# Side-chain swaps in a nanobody against a DUF3052 family protein

The target was a DUF3052 family protein, or possibly one domain of it. Its site combined a helical surface with a neighboring strand. All structures and changes in binding reported here were computed, not measured.

Target sequence: MTVARKMQIPDASTVVVLGAPADVDLEISGDCVVVSDPADAAQARAVVSFLVRAADLDDVAGPAISAAREDRLAWIAYPKARQLGTDLNRDVLAGLVEIRGARPVRSVSINGVWSALRFRPL

Starting nanobody: QVQLVESGGGLVQAGGSLRLSCAASGFTVSDYNMYWYRQAPGKEREWVAAIFSSGGDIRYADSVKGRFTISRDNAKNTVYLQMNSLKPEDTAVYYCNVWILRDDGLIEDYWGQGTQVTVSA

Residues are numbered sequentially along each chain, not by an antibody scheme. Each variant was built on and compared with the template, the best design up to that point.

## 1. Ile58Leu and Ile107Phe

Binder Ile58, in CDR2, had no stable target contact. Ile107, in CDR3, lay against target Pro104, Val105 and Arg106, hydrogen-bonding backbone to backbone with Val105. The swaps were predicted to boost affinity greatly, and the variant became the template.

Phe107 kept those contacts and also reached target Arg90 and Leu117, while Leu58 stayed off the interface. The larger ring probably filled this patch better, although neither swap was tested alone.

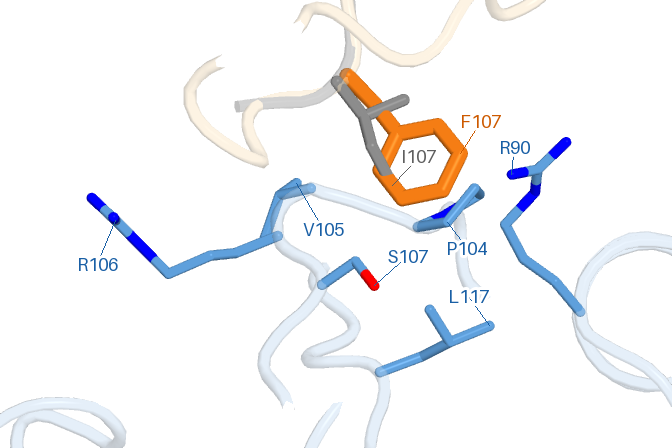
Ile107Phe beside target Arg90, Pro104 to Ser107 and Leu117, with the old side chain gray, the new one orange and target residues blue. Each close-up shows one of several predicted models, with close polar atoms joined by dashes; a bond that most other predictions lack is treated as absent in the text.

## 2. Phe52Tyr

Binder Phe52, in CDR2, rested on helical target residues Val92, Gly95 and Leu96. The predicted change in binding was a large decrease, and the template was retained.

The variant could not be placed reliably on the target. This nonpolar patch may have offered neither room nor a partner for the added hydroxyl.

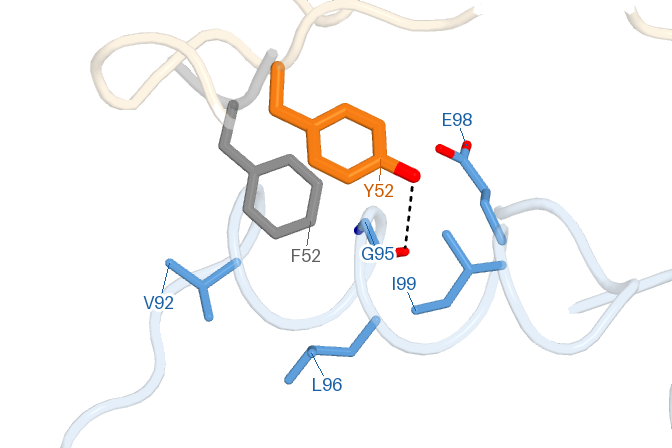
Phe52Tyr with target Val92, Gly95, Leu96, Glu98 and Ile99.

## 3. Trp99Tyr

Binder Trp99, in CDR3, contacted target Arg103 and Pro104. Relative to the template, predicted binding improved, and the swap was carried forward.

Tyr99 preserved that packing and both touched and hydrogen-bonded to target Glu98. A smaller ring tipped with a hydroxyl apparently suited a position between proline and carboxylate.

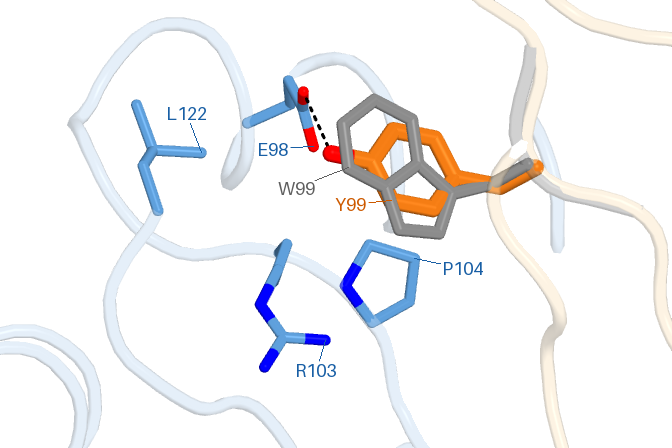
Trp99Tyr with target Glu98, Arg103, Pro104 and Leu122.

## 4. Ser53Val and Gly105Ala

Binder Ser53, in CDR2, touched and hydrogen-bonded to target Asp91. Gly105, in CDR3, formed a backbone hydrogen bond with target Ser107. The swaps were predicted to compromise affinity and were discarded.

Ala105 kept the backbone bond, but Val53 merely touched Asp91, and binder Asn33 no longer packed against it. Depriving the carboxylate of a hydroxyl partner was a plausible cost, though alanine may have contributed.

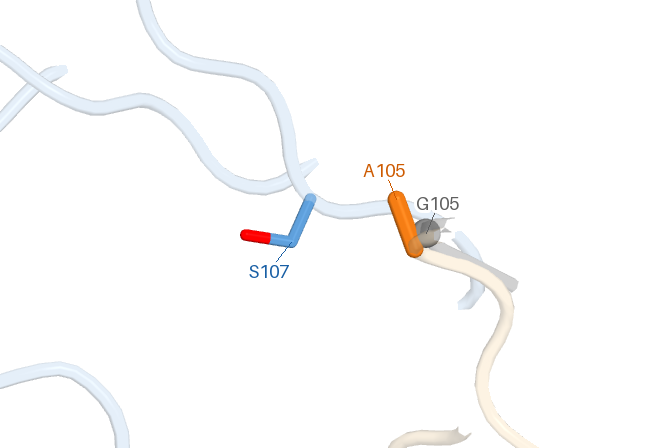
Gly105Ala with target Ser107.

## 5. Asp57Thr

Binder Asp57, in CDR2, made no lasting contact with the target. The computed change in binding was a decrease, so the template stood.

Thr57 made no lasting contact either, leaving the result unexplained by the interface.

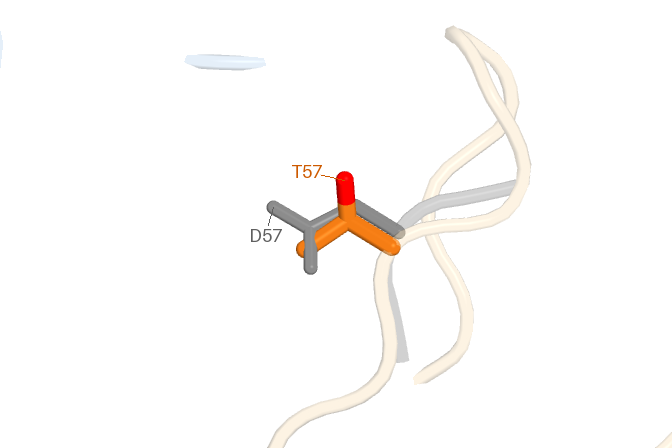
Asp57Thr, with no target residue near enough to draw.

## 6. Tyr35Lys and Phe107Met

Binder Tyr35, in CDR1, leaned on target Glu98, while Phe107 covered Arg90, Pro104 to Arg106 and Leu117. Predicted binding remained about the same, and neither swap was adopted.

Lys35 formed a salt bridge with Glu98. Met107 kept the backbone bond and most packing but missed Leu117, and binder Leu101 and Leu106 lost touch with target Ser107 and Arg106, respectively. The charge pair may have offset looser packing, or both swaps may have mattered little.

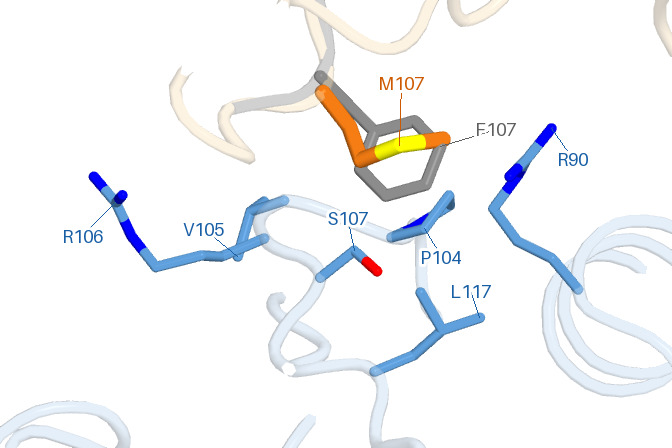
Phe107Met with target Arg90, Pro104 to Ser107 and Leu117.

## 7. Arg59Met and Leu101Tyr

Binder Arg59, in CDR2, lay against target Ile99, and Leu101, in CDR3, against target Arg90 and Ser107. The pair was predicted to compromise affinity severely and was dropped.

Both replacements kept the same partners, although binder Ser53 stopped packing on target Asp91. These contacts did not account for so large a loss or show which swap caused it.

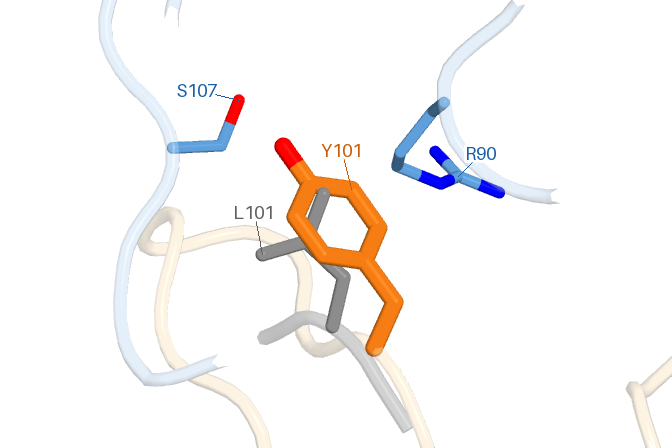
Leu101Tyr with target Arg90 and Ser107.

## 8. Asn33Tyr and Gly105Glu

Binder Asn33, in CDR1, touched target Asp91 and hydrogen-bonded to its backbone. Gly105 paired with the backbone of target Ser107. The predicted change in binding was a steep decrease, leaving the template in place.

No dependable binding geometry emerged. Both swaps added bulk close to the target's backbone, so either could have caused crowding.

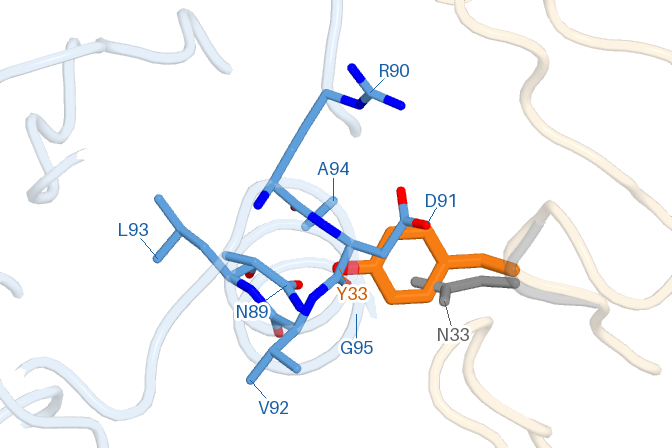
Asn33Tyr, with the variant laid onto the template's pose, beside target Asn89 to Gly95.

## 9. Tyr32His and Leu106Glu

Binder Tyr32, in CDR1, only grazed target Asp91, and Leu106, in CDR3, packed against target Arg106. Modelled binding improved on the template, which this variant replaced.

Glu106 formed a salt bridge with Arg106, whereas His32 had no persistent contact. Charge complementarity was the likelier explanation, but the swaps were not separated.

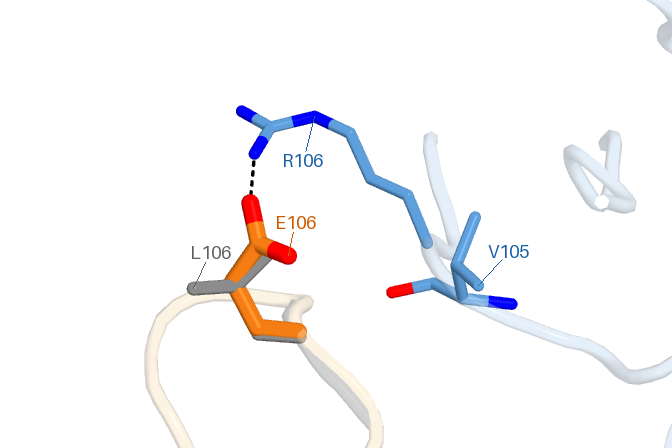
Leu106Glu with target Val105 and Arg106.

## 10. Glu108Pro and Asp109Pro

Neither of these binder CDR3 residues contacted the target consistently in the template. The prolines were predicted to compromise affinity and were not kept.

Pro108 stayed clear, and Pro109 just brushed target Arg103. Elsewhere, binder Tyr99 lost its hydrogen bond to target Glu98, Leu101 moved from target Ser107 to Asp91 and Pro104, and binder Arg102 gained a backbone hydrogen bond to Ser107. Consecutive prolines restrict the backbone and may have distorted the loop.

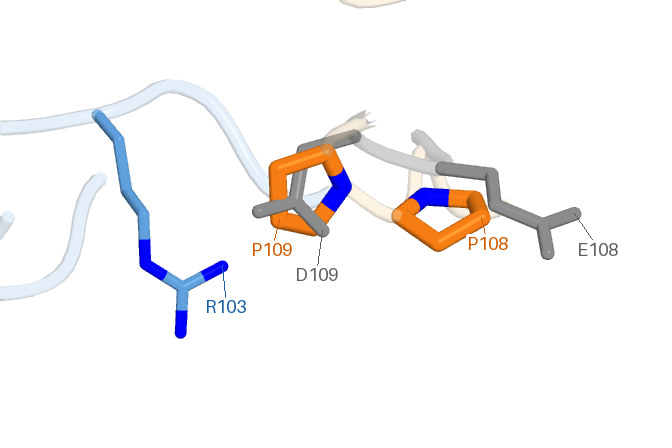
Glu108Pro and Asp109Pro with target Arg103.

## 11. Glu106Arg and Phe107Leu

Binder Glu106 held the salt bridge to target Arg106, and Phe107 spanned the patch from Arg90 to Leu117. The computed change in binding was a large decrease, and the template was retained.

The modelled placement was unreliable. Setting arginine opposite arginine probably turned attraction into repulsion, and the smaller leucine may also have sacrificed packing.

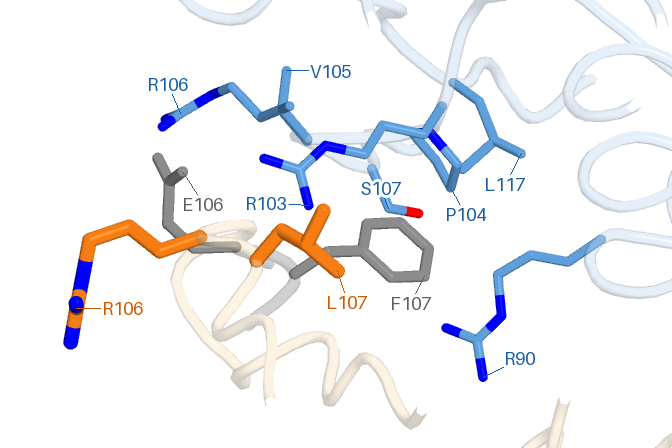
Glu106Arg and Phe107Leu with target Arg90, Arg103 to Ser107 and Leu117.

## 12. Arg102Glu and Asp109Pro

Binder Arg102 and Asp109, both in CDR3, lacked stable target contacts. Predicted binding persisted essentially unchanged, as did the template.

Neither replacement engaged the target. Pro109 was tolerated here, suggesting that the loss in variant 10 involved Pro108 or the two prolines together.

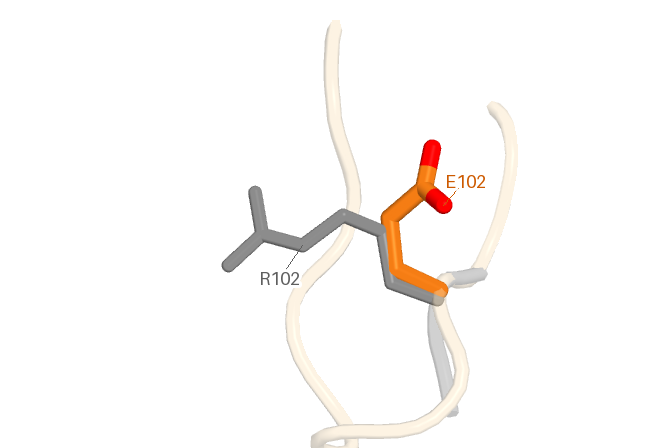
Arg102Glu, with no target residue near enough to draw.

## 13. Phe52Val and Gly105Ala

Binder Phe52 covered target Val92, Gly95 and Leu96, while Gly105 bonded to the backbone of target Ser107. The swaps were predicted to weaken affinity sharply and were discarded.

No trustworthy complex was obtained. Valine was probably too short to cover the helical patch, although Ala105 had also appeared in the less favorable variant 4.

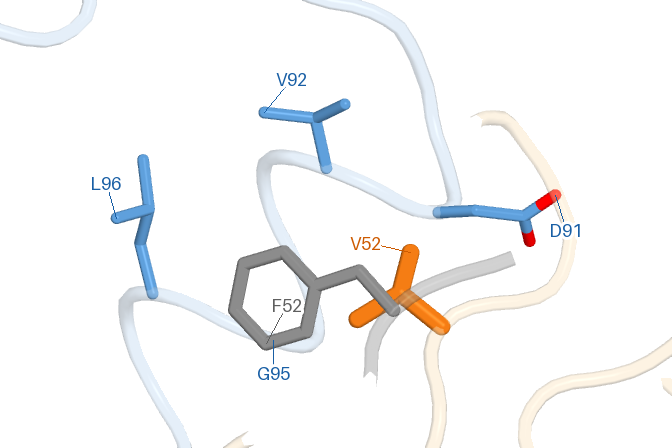
Phe52Val with target Asp91, Val92, Gly95 and Leu96.

## 14. Phe52Val and Arg59Lys

Binder Phe52 and Arg59 occupied adjoining parts of the target helix, the former at Val92, Gly95 and Leu96 and the latter at Ile99. The predicted change in binding was a large decrease, so the template stood.

Lys59 still touched Ile99, and binder Ser54 gained a hydrogen bond to target Asn89. Val52 reached Asp91 and Val92 but left Gly95 and Leu96, making lost nonpolar coverage the likelier cause.

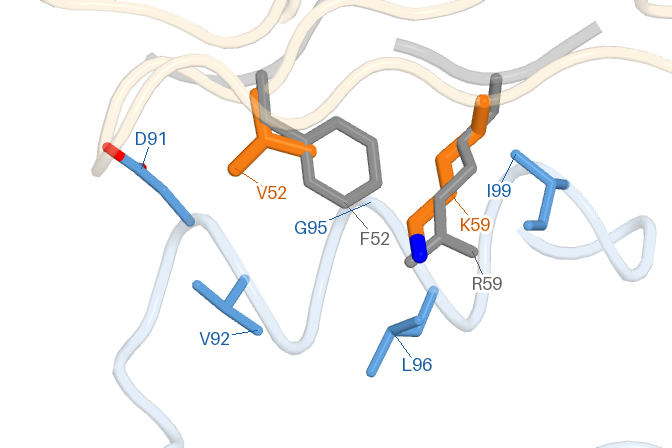
Phe52Val and Arg59Lys with target Asp91, Val92, Gly95, Leu96 and Ile99.

## 15. Phe52Gly and Gly105Leu

Binder Phe52 supplied the ring over target Val92, Gly95 and Leu96, and Gly105 the backbone bond to target Ser107. Relative to the template, modelled binding deteriorated greatly, and neither swap was kept.

Gly52 had no stable contact. Leu105 retained the backbone bond and touched target Arg106, and binder Asp109 formed a salt bridge with target Arg103. These gains apparently could not replace the ring, though leucine may have carried its own cost.

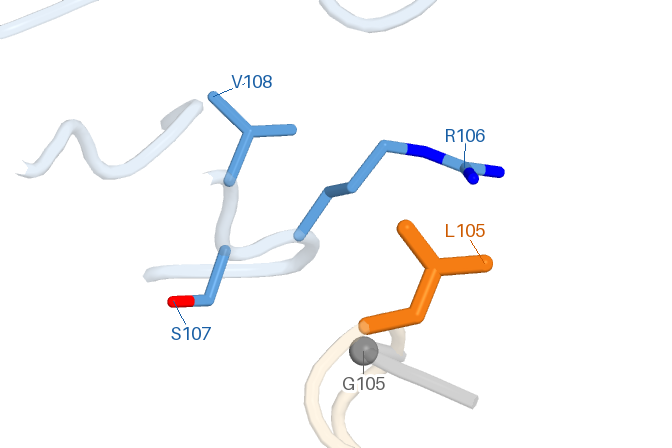
Gly105Leu with target Arg106, Ser107 and Val108.

## 16. Phe107Asn

Binder Phe107 packed against target Arg90, Pro104 to Arg106 and Leu117. The swap was predicted to compromise affinity severely and was rejected.

Asn107 kept the backbone bond to target Val105 and added hydrogen bonds to Ser107 and the Pro104 backbone. However, it lost packing on Arg90, Pro104 and Leu117, while binder Leu101 shifted and Tyr99 lost its bond to target Glu98. Polar bonds seemed a poor substitute for buried nonpolar surface.

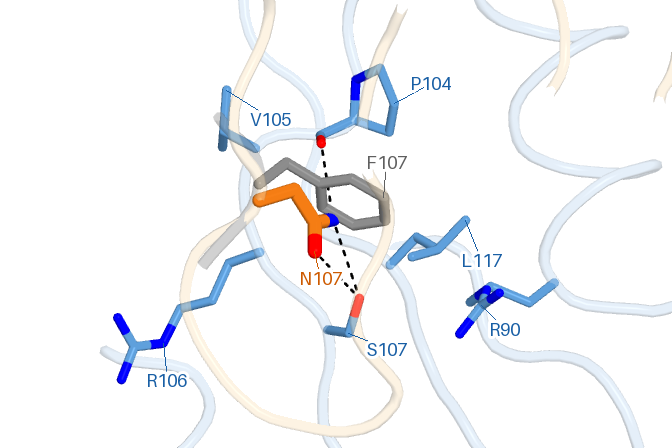
Phe107Asn with target Arg90, Pro104 to Ser107 and Leu117.

## The resulting design

Variant 9 was the best overall, carrying Tyr32His, Ile58Leu, Trp99Tyr, Leu106Glu and Ile107Phe. Its interface was modelled with confidence, and its predicted binding far exceeded that of the starting nanobody.

Final sequence: QVQLVESGGGLVQAGGSLRLSCAASGFTVSDHNMYWYRQAPGKEREWVAAIFSSGGDLRYADSVKGRFTISRDNAKNTVYLQMNSLKPEDTAVYYCNVYILRDDGEFEDYWGQGTQVTVSA

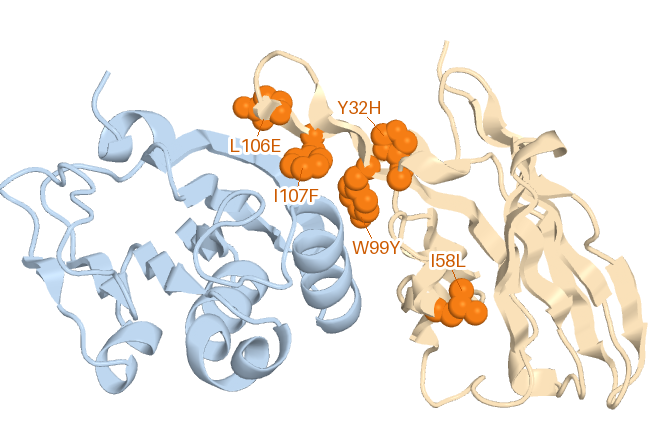
The final complex, with the target pale blue, the binder pale orange and side chains that differ from the start as orange spheres.

## What the target favored

On the helical surface, the predictions favored phenylalanine at binder position 52, over target Val92, Gly95 and Leu96. Small polar Asn33 and Ser53 engaged target Asp91, and tyrosine outperformed tryptophan at binder position 99, beside target Glu98. Framework Tyr37 also bonded to Glu98, while Trp47 and Arg59 covered target Ile99.

Along the strand, the predictions favored backbone pairing through binder positions 105 and 107, an acidic residue at 106 facing target Arg106, and a large nonpolar side chain at 107, with phenylalanine reaching target Leu117.

Single swaps argued against tyrosine at binder position 52, threonine at 57 and asparagine at 107. Paired swaps, less conclusively, argued against shrinking 52, enlarging 33, 101 or 105, removing the hydroxyl at 53, placing a positive charge at 106, and introducing consecutive prolines at 108 and 109.